# Side-chain replacements in a minibinder against an MlrC C-terminal domain protein

The target is the microcystin LR degradation protein MlrC C-terminal domain-containing protein from Chlorogloea sp. CCALA 695.

Target sequence: MTVEIVSLSNKLTTGGTAVCKGILEFSNYSKDGETKTSLSYEGYGAAAVSLMNAGVYSNGIAIGYVDIVDRTPVFKINSFIHTGLPIVVAEEEFVMTTLG

Starting binder sequence: SRRARKEALLQMLANLMFEMSMLMAEYEVNPDASLDEVIPEMVERAEPLAELFGPGAEDIIQQFRRAKSKKELRRTYERFNRFATEEVERILAS

Predicted structure:
């Protein structure tokens, strides 16, 4: 589904597997117009690398599934295809200065 | 263009995978949910998949229609998810 990455945290496991977690946002369209919905996401391995390379506030196609853990939905991202806006380069400075 | 077609197919598959997973999750956590309600919704959303990807997808959709238990529905959903994931990978590689 088409999403915007609203937050992003990352690390490497001891085995070197990339992990990326955060909040994404997507639009639902109805007769009443556009509604934005936020959802927690998790990505591992190649998906996490793709997310980290695209960076926060990027838009893309997130491919995966929803898993419900203790009544909390989490979108498990298998693949992320960056389609627009930031590439990591401006992430730290842009996010910190524009949000402040 | 070829890129635009790939993106449209990926968006369609990604949306379908999301919606199917939401339907499956809602069915599994709701004790009042019934097969007679969830299966028609899953089939309605998945039919564009069959039209685009042919006999393998159609077989999965017919398996949804035939599901008679939570276990059978879950098994069919997992088959759908594997099929859709493989199609995404094929499109990305093309």
């Amino acid at each position: 589904m088409t999403v915007e990455i609203v937050s992003l945290s990352n690390k490497l496991t001891t085995g070197g597997t990339a992990v990326c977690k955060g909040i994404l946002e997507f639009s639902n369209y109805s007769k009443d117009g556009e509604t934005k919905t936020s959802l927690s996401y998790e990505g591992y391995g190649a998906a996490a690398v793709s997310l980290m390379n695209a960076g926060v506030y990027s838009n893309g196609i997130a491919i995966g599934y929803v898993d419900i853990v203790d009544r909390t939905p989490v979108f498990k991202i298998n693949s992320f295809i960056h389609t627009g806006l930031p590439i990591v380069v401006a992430e730290e400075e842009f996010v910190m200065t524009t949000l402040g | 263009s070829r890129r635009a077609r790939k993106e449209a197919l990926l968006q369609m598959l990604a949306n379908l995978m999301f919606e199917m997973s939401m339907l499956m999750a809602e069915y599994e956590v709701n004790p009042d949910a019934s097969l007679d309600e969830v299966i028609p919704e899953m089939v309605e959303r998945a039919e564009p998949l069959a039209e685009l990807f042919g006999p393998g997808a159609e077989d999965i959709i017919q398996q949804f229609r035939r599901a008679k238990s939570k276990k059978e529905l879950r098994r069919t959903y997992e088959r759908f998810n594997r099929f859709a994931t493989e199609e995404v990978e094929r499109i990305l590689a093309s």

Every structure and binding outcome here comes from computation rather than experiment.

## Step 1: A25L and V88M

The predicted affinity class for A25L with V88M is severely compromised. In the starting design, binder A25 (helix 1) rests against target I68, and binder V88 (helix 4) against target I63. The variant cannot be placed reliably on the target. Both replacements stay hydrophobic but lengthen the side chain, so crowding at either site is plausible. The starting design remains the running best.

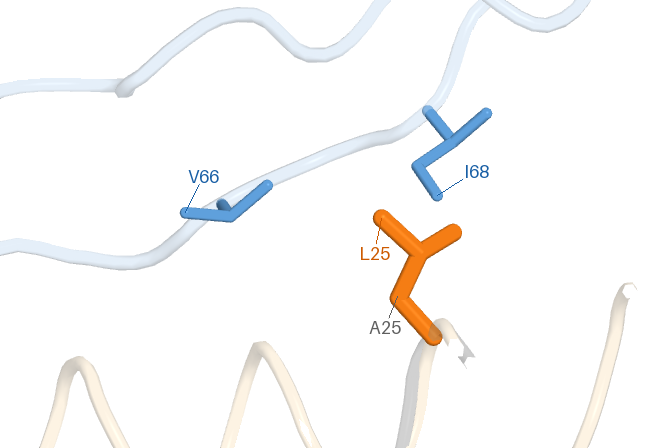
A25L overlaid on the earlier pose near target V66 and I68, with the old side chain gray, the new one orange and target residues blue. In every panel, a dashed line is a polar contact in that particular model; only those that persist from model to model count as bonds in the text.

## Step 2: F18V and M22F

The binder with F18V and M22F is predicted to underperform the running best by a wide margin. Binder F18 on helix 1 nestles among target M1, F26, V66 and F75, while M22, a turn further along, meets V66. The variant has no dependable pose. Valine probably underfills the hydrophobic site, and a rigid ring at 22 may fit less readily than flexible methionine. Neither is kept.

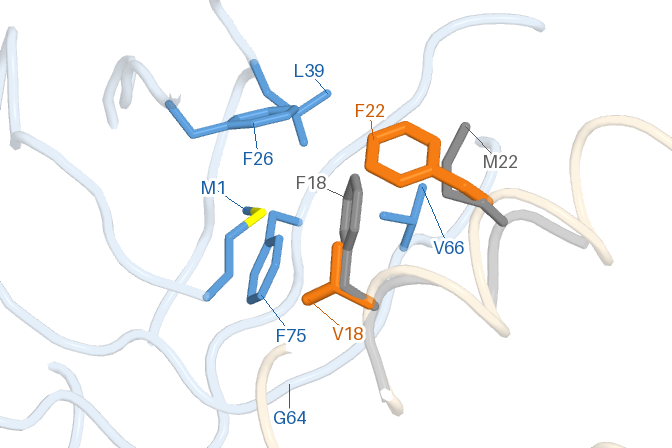
F18V and M22F with target M1, F26, L39, V66 and F75.

## Step 3: E7P and Q11F

The computed affinity annotation for E7P with Q11F is a steep decline from the running best. Binder E7 grazes target I61 and T83, whereas P7 makes no lasting contact. F11 lies against target I61, as Q11 does. Further along helix 1, M17 gains target G64 and V29 loses target I68. Proline lacks the backbone NH used in helical hydrogen bonding and may distort the helix, though the bulky F11 could also be responsible. Both are discarded.

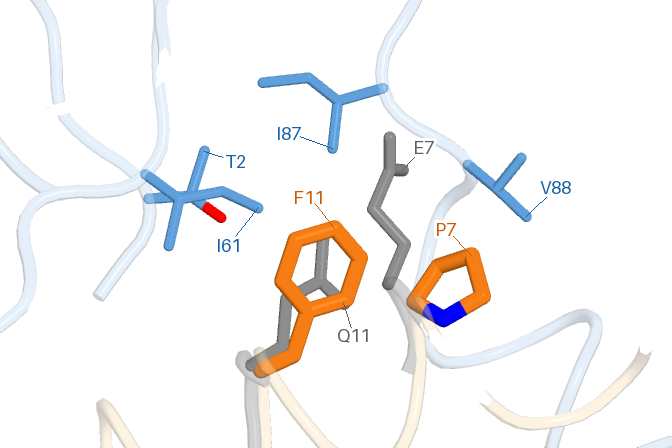
Q11F and E7P near target T2, I61, I87 and V88, with the old binder overlaid on the new pose.

## Step 4: L10Y and F18W

For L10Y with F18W, the predicted binding verdict is strongly unfavorable. Binder L10 on helix 1 skims target I61, I63 and I81, and F18 occupies its hydrophobic site. With the larger aromatics, no trustworthy complex emerges. Tryptophan may exceed the room beside target F26 and F75, or tyrosine may sit poorly over the isoleucines. The running best stands.

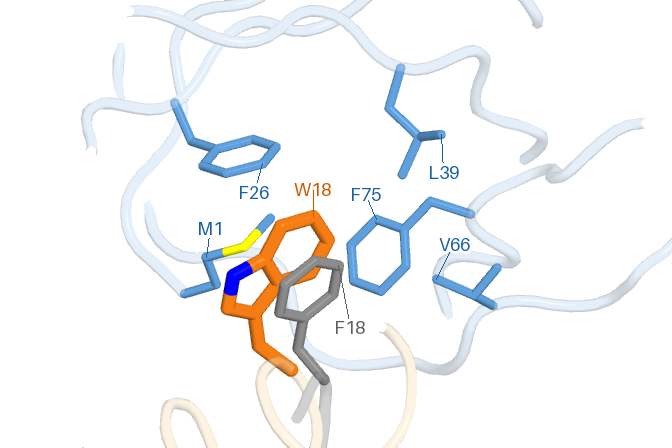
F18W with target M1, F26, L39, V66 and F75.

## Step 5: M17H and F18E

The predicted call on M17H with F18E is that it greatly reduces binding. Binder M17 ordinarily leans on target I63, next to the F18 site, but the variant's placement is uncertain. Burying a carboxylate among nonpolar side chains is costly, and histidine adds further polarity, which together offer a likely explanation. The pair is dropped.

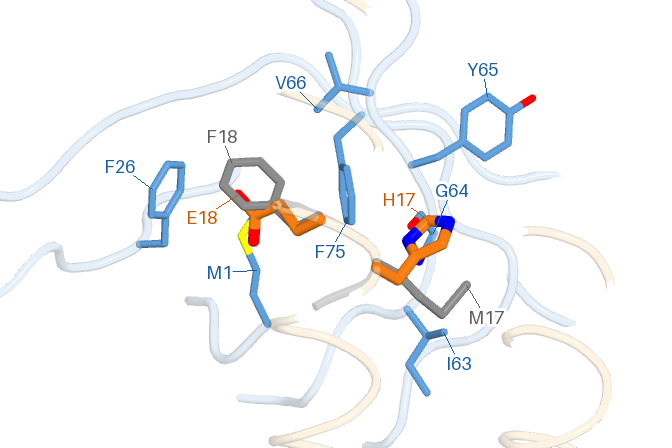
F18E and M17H overlaid on the earlier pose near target M1, F26, I63, V66 and F75.

## Step 6: A14E and M22A

The modelled affinity class for A14E with M22A is heavily compromised. Binder A14 on helix 1 sits against target I63, and M22 covers target V66. The variant finds no convincing pose. Glutamate presumably brings bulk and charge to a close nonpolar contact, while alanine gives up most of methionine's reach. Neither is retained.

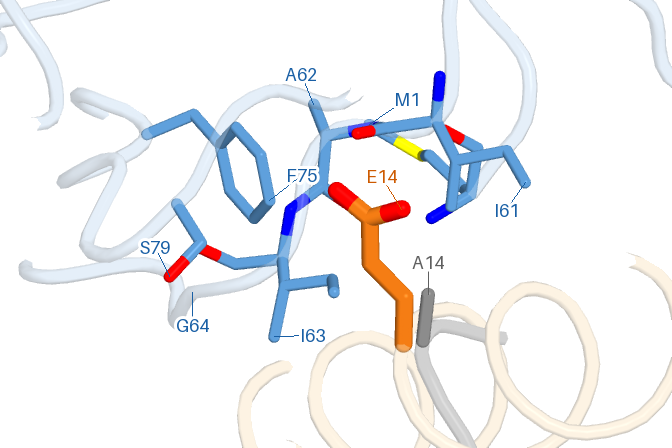
A14E overlaid on the earlier pose near target M1, I61, I63 and F75.

## Step 7: M17L and F18I

The binder with M17L and F18I is expected to fall far short of the running best. The original residues contact target I63 and the site around F26 and F75, respectively, and the variant again lacks a reliable pose. Because both replacements are hydrophobic, shape appears to matter as well as polarity, although the responsible position is unresolved. The starting design stays in place.

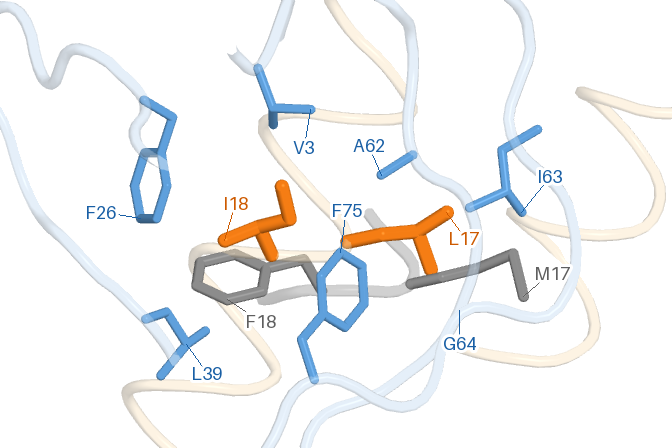
F18I and M17L with target F26, L39, I63 and F75.

## Step 8: E7L

The predicted affinity annotation for E7L is an improvement over the running best. Binder E7 brushes target I61 and T83; L7 is similarly peripheral but lies by I61 and I81. Binder L10 also settles against target I81. Exchanging a charge for a nonpolar, helix-friendly side chain probably suits this isoleucine-rich strand surface. E7L is carried forward.

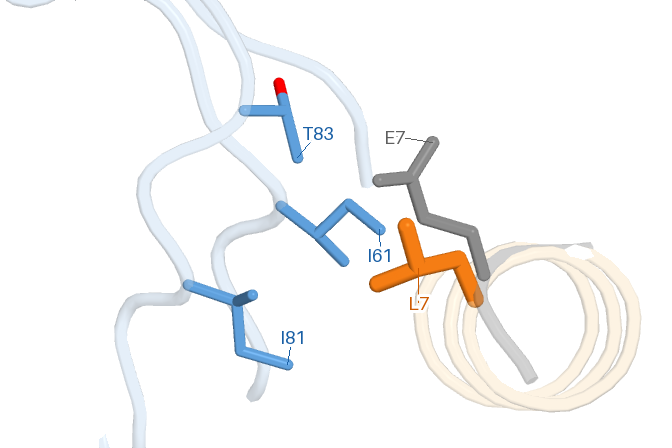
E7L with target I61, I81 and T83.

## Step 9: L10I and Q11I

Looking at L10I with Q11I, the computed binding verdict is about neutral. In the running best, binder L10 contacts target I81 and Q11 hydrogen-bonds to target T2. I10 only skims target I61, I63 and I81, while I11 trades the hydrogen bond for nonpolar contact with I61. Binder N15 gains target M1. These gains and losses may cancel, and the pair is not adopted.

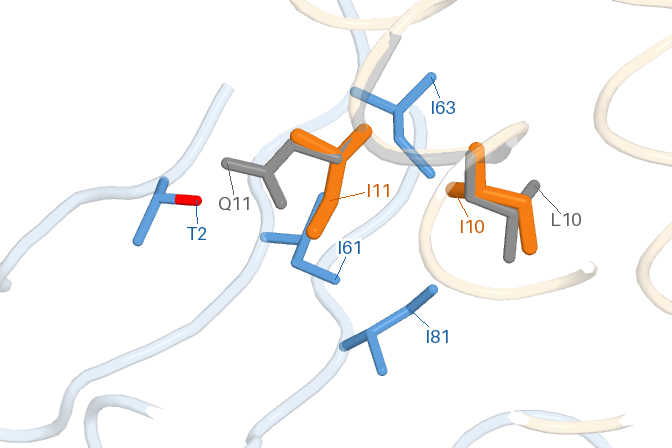
Q11I and L10I near target T2, I61, I63 and I81, with the old binder overlaid on the new pose.

## Step 10: A25V and L92I

A25V with L92I is predicted to enhance binding. Binder A25 reaches target I68, whereas V25 spans V66 and I68, and binder M17 gains target G64. On helix 4, binder L92 grazes target S79 and I81, and I92 only S79. Valine's closer filling of a hydrophobic gap is the likelier cause, though it is not tested alone. The contrast with step 1 may reflect limited room at 25, or the V88M made there. Both replacements join the running best.

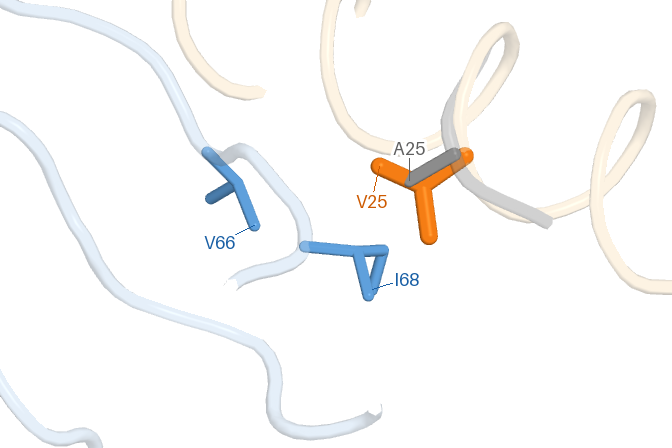
A25V with target V66 and I68.

## Step 11: V29L and E89D

The predicted affinity class for V29L with E89D is essentially unaltered. On helix 1, binder L29 meets target I68 more fully than V29 does. Binder position 89 on helix 4 has no persistent target contact with either acid, and binder N81 gains target Y65. The contacts do not explain why the added packing brings no benefit. Neither replacement is kept.

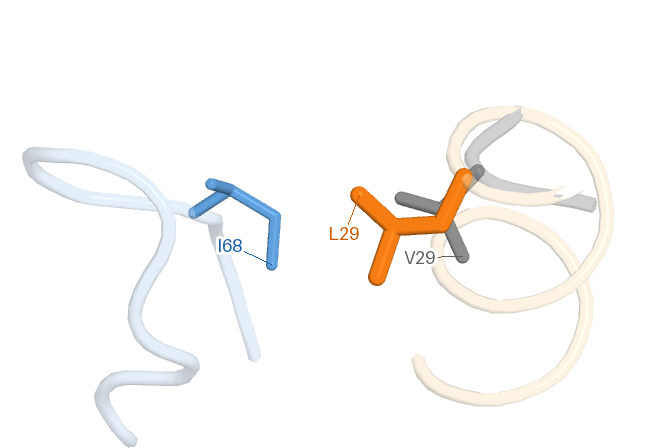
V29L with target I68.

## Step 12: A46L

The binder with A46L is predicted to roughly match the running best. Position 46 on helix 2 makes no sustained target contact as alanine or leucine, so the extra hydrophobic surface presumably has nothing on the target to cover. A46 stays.

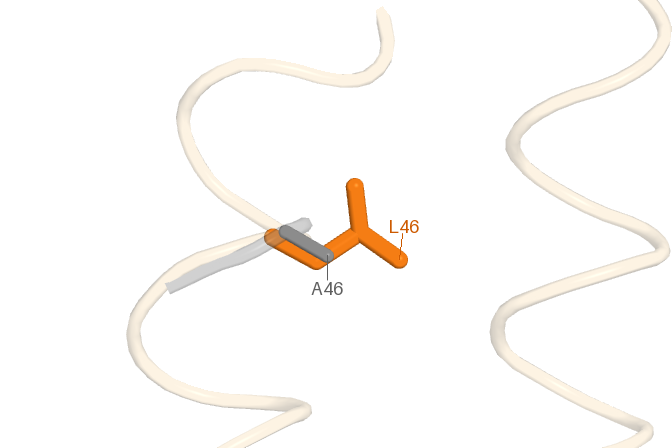
A46L, with no target residue close enough to be drawn.

## Step 13: E19N and L35R

The modelled affinity annotation for E19N with L35R is an improvement over the running best. Binder E19 on helix 1 has no stable target contact. N19 hydrogen-bonds to target E92 and the V95 backbone and lies against F94 and V95, all in the target's C-terminal loop. Binder Q11 gains target V89, and N15 gains target M1 and F94. Position 35 on helix 2 remains unengaged as leucine or arginine.

A neutral amide can donate a hydrogen bond to target E92, which glutamate would tend to repel. This points to N19, although R35 also makes the binder more positive and could assist indirectly. Both are carried forward.

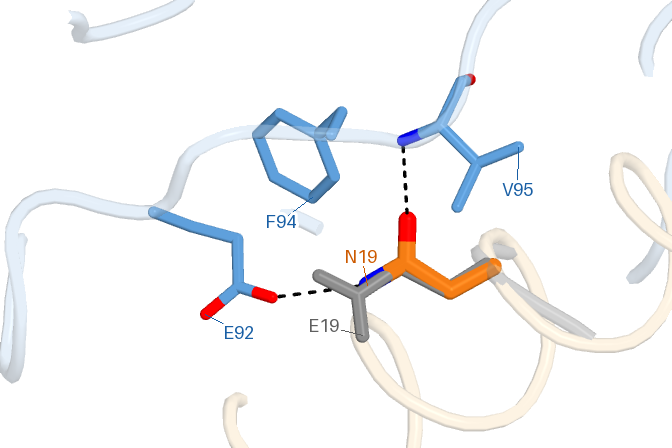
E19N near target E92, F94 and V95, with the old binder overlaid on the new pose.

## Step 14: M17A and F18G

For M17A with F18G, the expected binding verdict is highly unfavorable. Binder M17 now covers target I63 and G64, and the F18 site includes target L39 and F94 alongside M1, F26, V66 and F75. The truncated variant yields no credible pose. It probably leaves the hydrophobic center empty, and glycine may also loosen helix 1. The running best is unchanged.

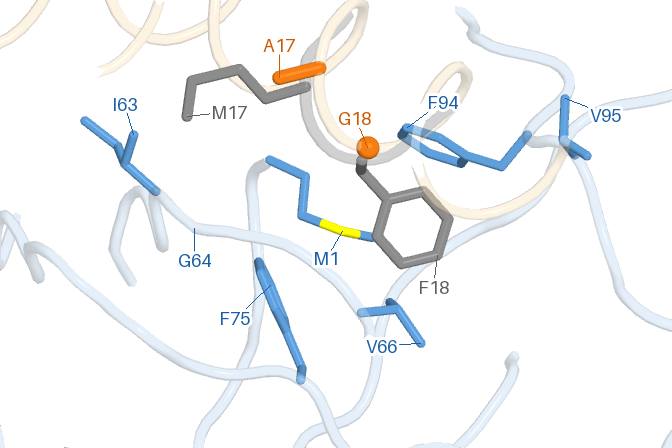
F18G and M17A overlaid on the earlier pose near target M1, I63, V66, F75 and F94.

## Step 15: R45K

The computed call on R45K is that it reduces binding. Binder R45 on helix 2 forms a salt bridge with target E92 and rests on V95, whereas K45 holds no consistent contact. Binder Q11, N15 and F18 also lose target V89, M1 and L39, respectively. Since the charge is conserved, arginine's longer reach and broad guanidinium group seem important for holding the loop. R45 is retained.

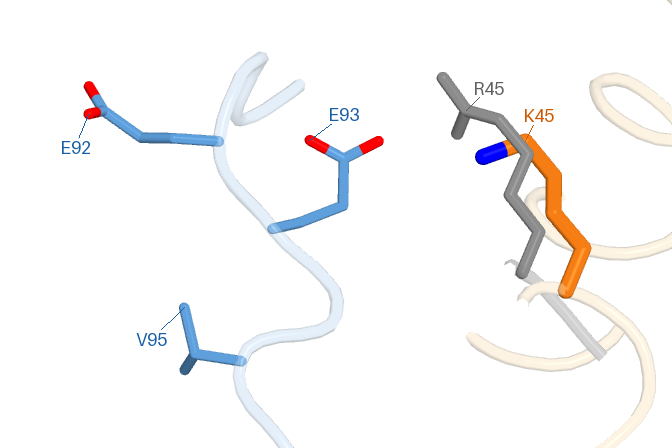
R45K with target E92, E93 and V95.

## Step 16: L10F and Q11M

The predicted affinity class for L10F with Q11M is badly compromised. Binder L10 contacts target I63 and I81, while F10 keeps only I81. Binder Q11 hydrogen-bonds to target T2 and the backbones of I87 and V89; M11 instead lies against I61. The pose moves, and binder L7, A14 and N15 lose target I61, I63 and M1, respectively. Removing glutamine may matter more than in step 9 because it now holds the loop, but the ring at 10 could also displace the helix. Both are discarded.

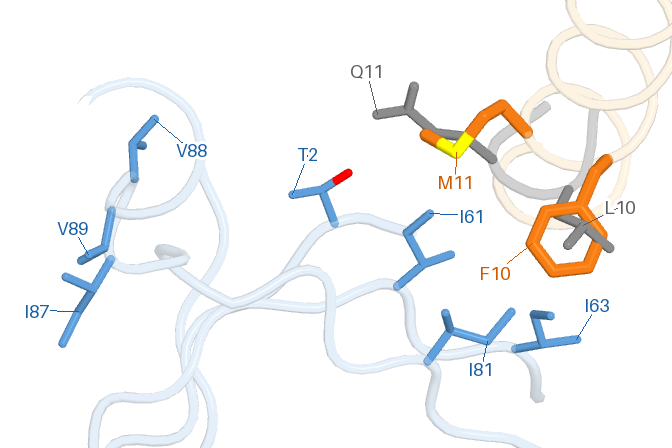
Q11M and L10F with target T2, I61, I63, I81, I87 and V89.

## Final design

The best design overall comes from step 13 and carries E7L, E19N, A25V, L35R and L92I. It has a confidently modelled interface and is predicted to bind far better than the start.

Final binder sequence: SRRARKLALLQMLANLMFNMSMLMVEYEVNPDASRDEVIPEMVERAEPLAELFGPGAEDIIQQFRRAKSKKELRRTYERFNRFATEEVERIIAS

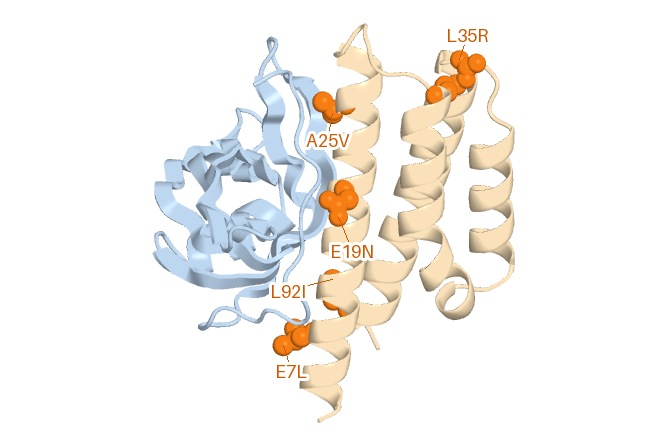
The final complex, with the target pale blue, the binder pale orange and side chains that differ from the start as orange spheres.

## What the predictions favor

The predictions favor a closely fitted hydrophobic face on binder helix 1, laid across the target's strands. F18 is its center, flanked by M17 on target I63 and G64 and M22 on target V66. Every variant replacing one of these three fares far worse, though each carries two replacements. Binder L7 and L10 suit the target's I61, I63 and I81 patch, with small A14 and helix 4's V88 against I63. Binder S21 hydrogen-bonds to the target V66 backbone, and compact V25 fits beside V66 and I68.

The target's C-terminal loop appears to call for specific polar partners: binder Q11 for the I87 and V89 backbones, N19 for E92 and the V95 backbone, R45 for E92, and E26 for T97 and T98. Binder N15, M22, L23 and V29 add packing along this loop.

The predictions argue against lysine at binder position 45 and acidic residues at 7 or 19. With less certainty, they also disfavor charge at 14 or 18, aromatics at 10 or 11, and proline at 7. Added hydrophobic bulk at 29 or 46 offers no evident gain.